A single tryptophan, the only one in the sequence, sat on a helix rich in aspartate and glutamate in the target, a CFEM domain-containing protein from Sordariomycetes. That helix and a neighboring loop formed the site for a 119-residue nanobody. All structures and changes in binding described here were computed, and none was measured.

Target sequence: MQSNHLMIALLATLVAAQDLSGLPACSAQCFTTALPKSKCADTTDFHCLCASKAFIDDVKKCAVKACKTKEQDITLDWARNECHDAGVGI

Starting nanobody: QVQLAETGGGLVQPGGARTLSCAASESIDDFIRMGWYRQAPGKPRELVAEINPYGRTNYGDSLKGRFTISRDNAANTVNLQMNNLAPEDTALYYCNARDLPSGRDVHYWGQGTQVTVSS

Predicted starting complex, target first:
Amino acid sequence: MQSNHLMIALLATLVAAQDLSGLPACSAQCFTTALPKSKCADTTDFHCLCASKAFIDDVKKCAVKACKTKEQDITLDWARNECHDAGVGI
Amino acid sequence: QVQLAETGGGLVQPGGARTLSCAASESIDDFIRMGWYRQAPGKPRELVAEINPYGRTNYGDSLKGRFTISRDNAANTVNLQMNNLAPEDTALYYCNARDLPSGRDVHYWGQGTQVTVSS
Repeated sequence: MQSNHLMIALLATLVAAQDLSGLPACSAQCFTTALPKSKCADTTDFHCLCASKAFIDDVKKCAVKACKTKEQDITLDWARNECHDAGVGI
Repeated sequence: QVQLAETGGGLVQPGGARTLSCAASESIDDFIRMGWYRQAPGKPRELVAEINPYGRTNYGDSLKGRFTISRDNAANTVNLQMNNLAPEDTALYYCNARDLPSGRDVHYWGQGTQVTVSS
């Protein structure tokens, strides 16, 4: 499968560029999938990401579908804390 | 009915160390995060440290990296290692657990354990 070469390189760089530690696995893909909707030039800039309503809403919708209730709660709490640290309340 | 029980407080000399332990009546994985707050006489309650089930930690700014929070799932406790204690660390230390049922922020508190640092 040709996709393994490209996917491995892209996923590794995205994970390294964004610190998603402490986030449940079910919602981690939601953040990476929503990045294009942020329209942020630097997709590691949480100040910009947190200010993007489209990005935040898309992550929330994705987590509702992908995670069980407790993981949804942890994802919301995680995002609120990361955004608070970046100076943007959500 | 969530119950949190703190242990490990007491009198300690400056420069000393202490470990506080918080045992929960439910699995510590049932909360979105757990942690420690403290309140000195005449001061507001302040965050000391918190940790979520996936390892995300947050520490109060005034602690200068002297404190370390950890989870012990086998003992079902959340522990606070405090090093190089000084008189300003004298306070009542509270265990806290948070949950977010239906998006509402709910806190559970222990009764607190006193740590007194005196020369």

Residues are numbered sequentially along each chain, without an antibody scheme. At the outset, the nanobody's CDR1 lay against the target's K70, D73, I74 and D77. CDR2 stretched from the target's G22–P24 loop to the tryptophan, W78, and the acids E82 and D85, while CDR3 met the target's K70 and D73.

When we introduced P53→N and R56→G into the nanobody's CDR2, what we saw was far looser predicted binding, with no reliable docking. P53 had rested on the target's I74, and R56 had lain against the target's W78 while pairing with E82 and D85. Losing proline's rigidity, arginine's charge or both could have been responsible.

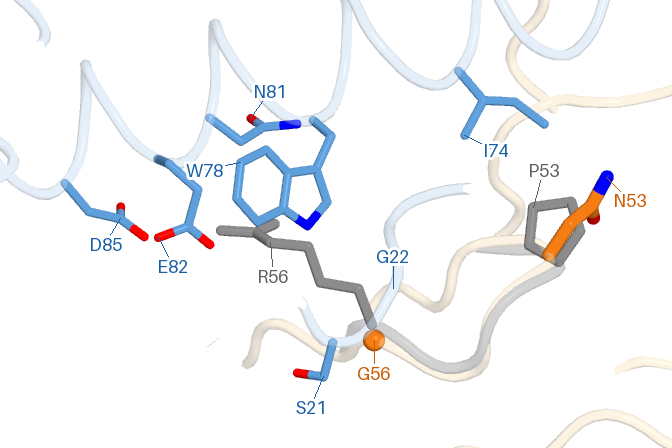
P53→N and R56→G are laid onto the earlier design's pose near target I74, W78, E82 and D85, with old side chains gray, new ones orange and target residues blue. In every panel, a dashed line is a polar contact in that particular model; only those that persist from model to model count as bonds in the text.

Y54→F, in CDR2, was flagged as probably making no difference to predicted affinity. Phenylalanine covered the target's G22, P24 and I74 just as tyrosine had, suggesting that the hydroxyl added little to the ring's contribution. The starting design stayed in place.

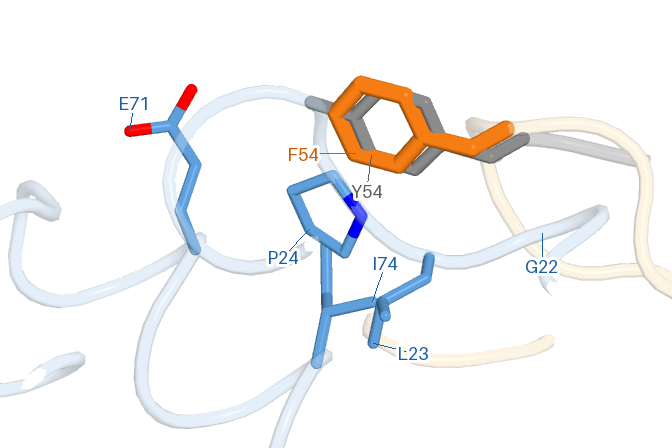
Y54→F is shown beside target G22, P24 and I74.

After I32→V in CDR1 and L100→F in CDR3, the nanobody was predicted to bind about as before. The smaller valine still reached the target's D73, I74 and D77. Leucine had packed against the target's D73, whereas phenylalanine only grazed D73 and D77; elsewhere, the nanobody's R56 gained contact with the target's N81. Neither mutation was carried forward.

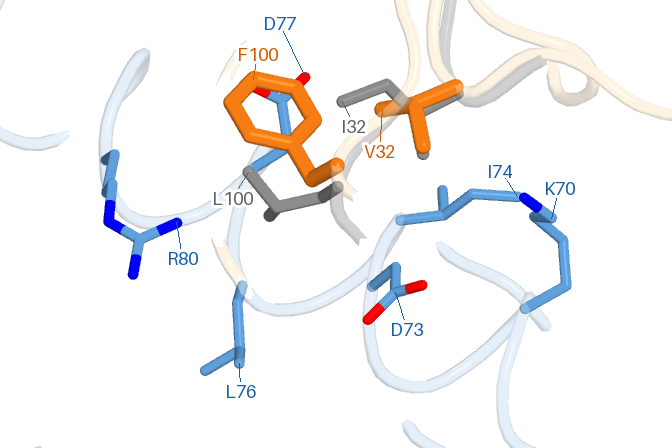
I32→V and L100→F are shown with target D73, I74, L76 and D77.

When we introduced R33→Y in CDR1 and N52→S in CDR2, predicted binding became much looser, and the complex could not be modelled with confidence. R33 had formed a salt bridge with the target's D77, and N52 a hydrogen bond to the backbone of the target's G22. Tyrosine lacks the charge and serine has less reach, so either could have contributed.

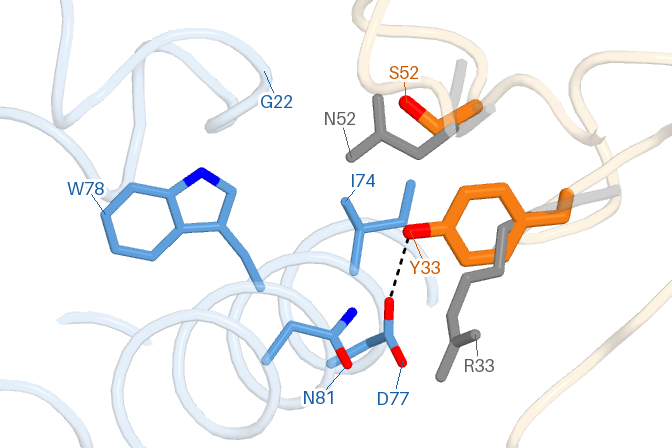
R33→Y and N52→S are shown near target G22 and D77.

The CDR3 pair G103→Q and D105→E was flagged for a predicted gain in affinity. Glycine had brushed the target's R80, but glutamine made no lasting contact. Aspartate had lacked a steady partner, and glutamate lay near the like charge of the target's D77. These contacts did not explain the gain, but the pair was kept, and this became the best design so far.

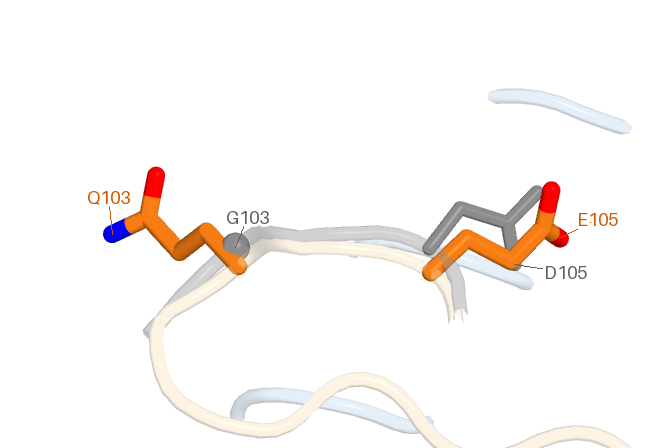
G103→Q and D105→E are shown with no target residue close enough to be drawn.

After I32→R and L100→N, the nanobody was expected to bind far more loosely, and no dependable pose emerged. I32 had nestled against the target's D73, I74 and D77, and L100 now lay on the target's D73 and L76. Arginine might seem suited to such acidic surroundings, but the pair replaced hydrophobic side chains with polar ones, which probably spoiled the packing.

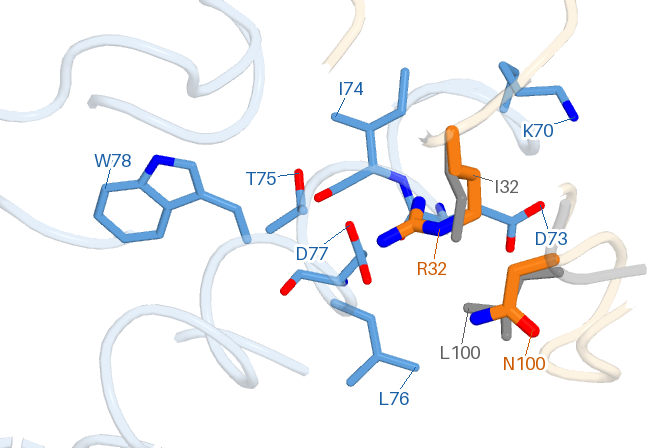
I32→R and L100→N are laid onto the earlier design's pose among target D73, I74, L76 and D77.

When we introduced I32→V with R104→I in CDR3, the prediction was tighter binding. Valine preserved isoleucine's contacts with the target's D73, I74 and D77, and neither side chain at 104 touched the target steadily. Elsewhere, the nanobody's R33 settled against the target's N81, N52 packed against the target's G22, and R56 formed a salt bridge with the target's D19. A subtle reseating may have helped, though neither mutation could be credited alone. Both joined the best design so far.

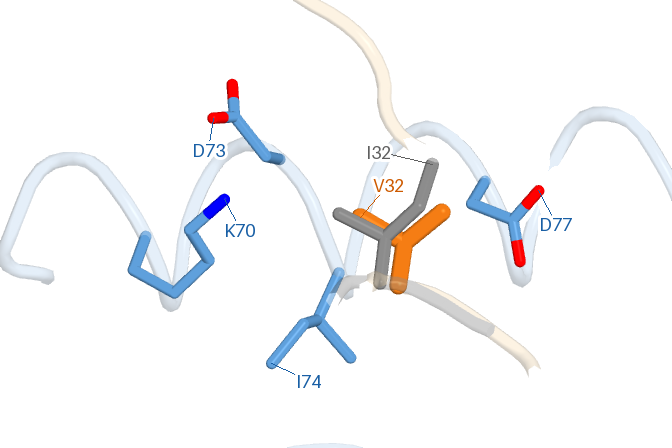
I32→V is shown against target K70, D73, I74 and D77.

R33→I with P53→A was flagged for a large predicted loss of affinity, with no trustworthy pose. R33 had paired with the target's D77 and leaned on N81, while P53 had touched the target's I74. Isoleucine cannot compensate a carboxylate's charge, which made the missing salt bridge a plausible cause, although the alanine could also have contributed.

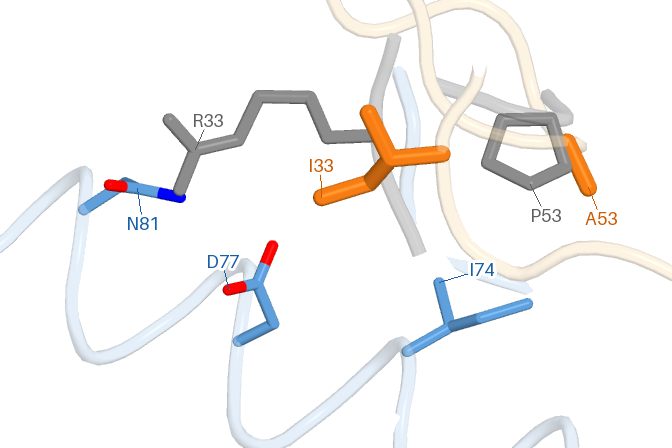
R33→I and P53→A are shown near target I74, D77 and N81.

After N58→R in CDR2, the nanobody was predicted to bind more tightly. Asparagine had only just reached the target's N81; arginine hydrogen-bonded to it and formed a salt bridge with the target's D85. The nanobody's E50 also gained a hydrogen bond to that N81. A long, positive side chain apparently suited this acidic end of the helix, and the mutation entered the best design so far.

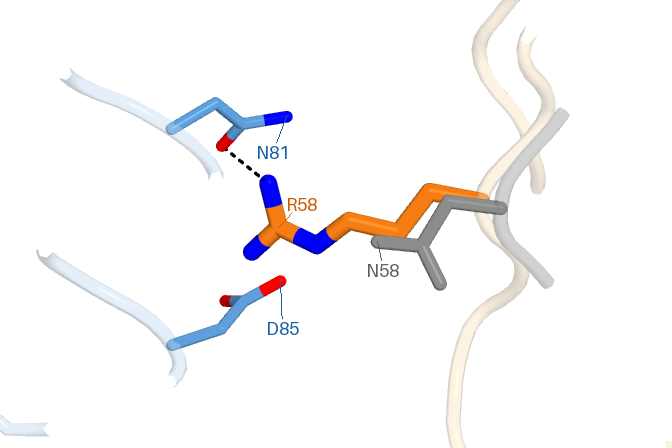
N58→R is shown with target N81 and D85.

When we introduced N52→V, modelled binding weakened sharply and the docking became uncertain. Asparagine had both packed against the target's G22 and hydrogen-bonded to its backbone, a bond that valine's side chain cannot make. This single mutation suggested that the site needed asparagine's particular shape and polar group.

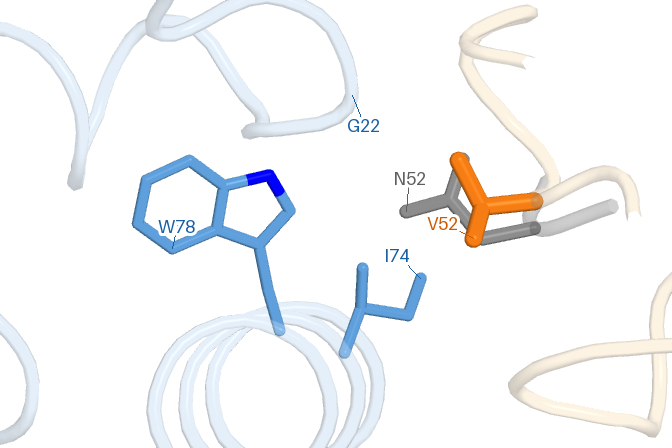
N52→V is shown near target G22, I74 and W78.

P53→A with Y54→H was flagged for a predicted loss of affinity. Alanine retained proline's contact with the target's I74, but histidine covered only the target's G22 and P24, giving up I74. The nanobody's R56 gained packing on the target's E82, and the backbone of its Q103 hydrogen-bonded to the target's R80. Those additions evidently did not offset a smaller, more polar ring, a more flexible loop, or both.

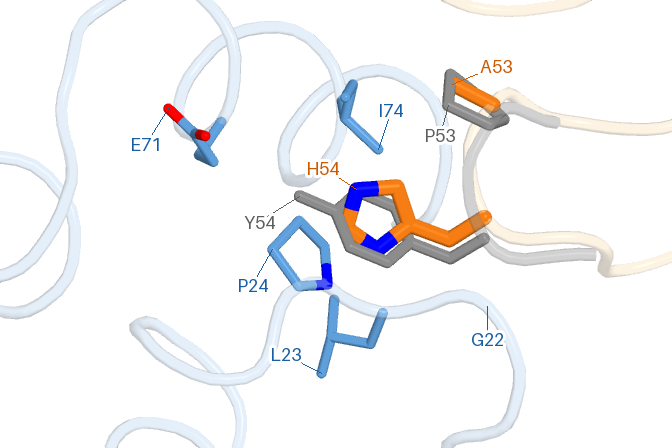
P53→A and Y54→H are shown beside target G22, P24 and I74.

After N52→R and R58→K, the nanobody was expected to bind much more loosely and could not be placed reliably. Arginine may have been too long for asparagine's position against the target's G22. Lysine kept the charge that had paired with the target's D85, but offered fewer ways to bond with N81 as well. Since a change at 52 alone had already proved damaging, the design said little about lysine.

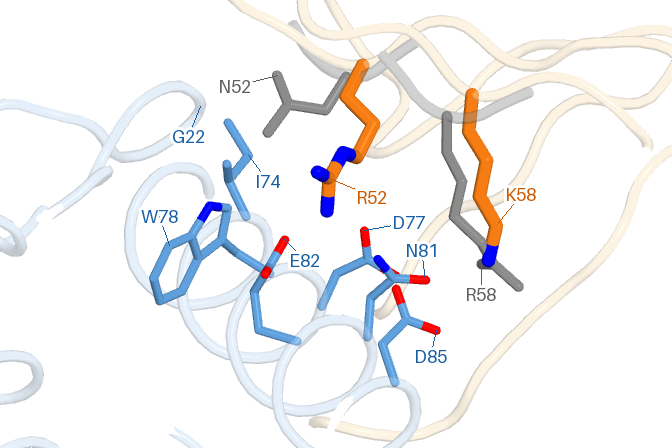
N52→R and R58→K are shown with target G22, N81 and D85.

When we introduced L100→F and E105→D, predicted binding held roughly steady. Leucine had covered the target's D73, L76 and D77, and phenylalanine shifted to L76, D77 and R80. Aspartate exchanged glutamate's proximity to the target's D77 for a salt bridge with the target's R80. Meanwhile, the nanobody's R58 packed against the target's N81, but its R33 came near the like charge of R80. Gains and costs may have cancelled, and the pair was not kept.

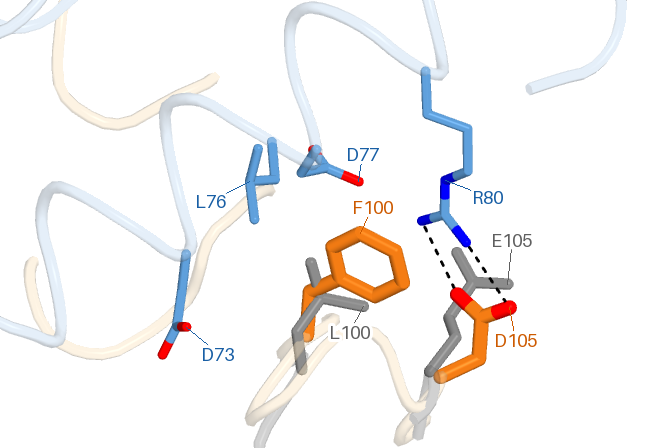
L100→F and E105→D are shown with target D73, L76, D77 and R80.

R33→W with N52→M was flagged for a steep predicted drop in affinity, without a credible pose. Tryptophan could not replace arginine's salt bridge to the target's D77, nor methionine the hydrogen bond from asparagine to the target's G22. Hydrophobic bulk seemed a poor substitute for these polar links.

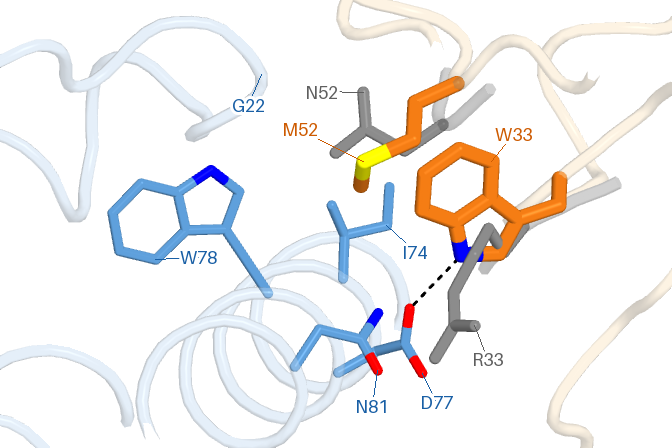
R33→W and N52→M are shown near target G22, D77 and W78.

After Y54→V and L100→F, the nanobody was predicted to bind far more loosely. Valine touched the target's G22, L23 and P24 but lost tyrosine's reach to I74. Phenylalanine lay on the target's L76 and R80, leaving D73 and D77, and the nanobody's E50 lost its hydrogen bond to the target's N81. Because F100 had been tolerated in other pairings, suspicion fell mainly on valine.

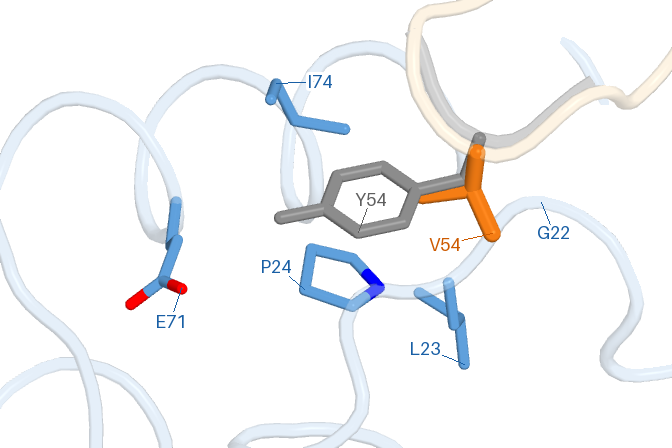
Y54→V is shown beside target G22, L23, P24 and I74.

When we introduced V32→M and Y54→L, the computed result was much looser binding. Methionine kept valine's contacts and added the target's K70, while leucine lay on the target's G22, L23 and P24 without reaching I74. The nanobody's R58 gained packing on the target's N81, but E50 lost its bond to that residue, N52 its packing on the target's G22, and D99 its salt bridge with the target's K70. Crowding by methionine, loss of the ring, or both may have unsettled the interface.

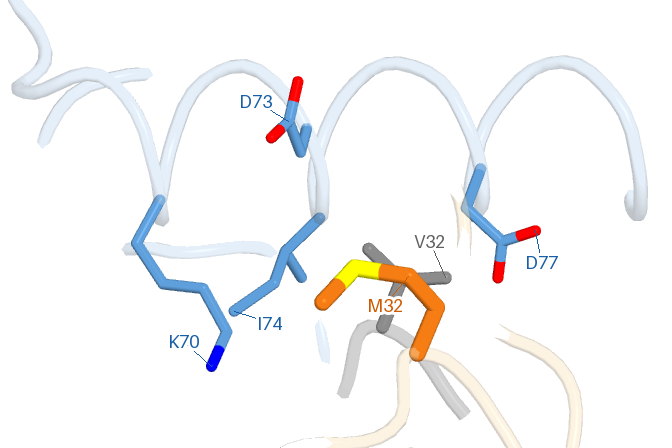
V32→M is shown among target K70, D73, I74 and D77.

The best design overall was the one completed by N58→R, which also carried I32→V, G103→Q, R104→I and D105→E. It had a confidently modelled interface and was predicted to bind far better than the starting nanobody.

Final nanobody: QVQLAETGGGLVQPGGARTLSCAASESIDDFVRMGWYRQAPGKPRELVAEINPYGRTRYGDSLKGRFTISRDNAANTVNLQMNNLAPEDTALYYCNARDLPSQIEVHYWGQGTQVTVSS

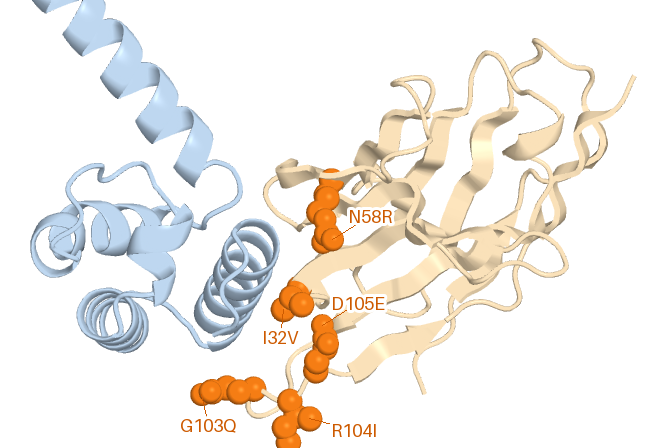
The whole final complex is shown with the target pale blue, the nanobody pale orange and the side chains that differ from the start as orange spheres.

For this target, the predictions favored a hydrophobic center bordered by specific polar contacts. Around the target's I74, they favored valine or isoleucine at nanobody position 32, proline at 53, and tyrosine or phenylalanine at 54 to span the gap to the target's G22–P24 loop. Leucine at nanobody position 100 covered the target's L76, with phenylalanine apparently tolerated. The acidic helix suited nanobody arginines: R33 for the target's D77, R56 for E82, and R58 for N81 and D85. The nanobody's N52 held the backbone of the target's G22, its E50 bonded to the target's N81, and its D30 backbone and D99 side chain engaged the target's K70.

The predictions argued most directly against replacing the nanobody's N52. They also disfavored removing the charge at 33 or 56, placing long side chains at 32, making 100 polar, and using residues at 54 that fell short of the target's I74, although all of these were tested only in pairs.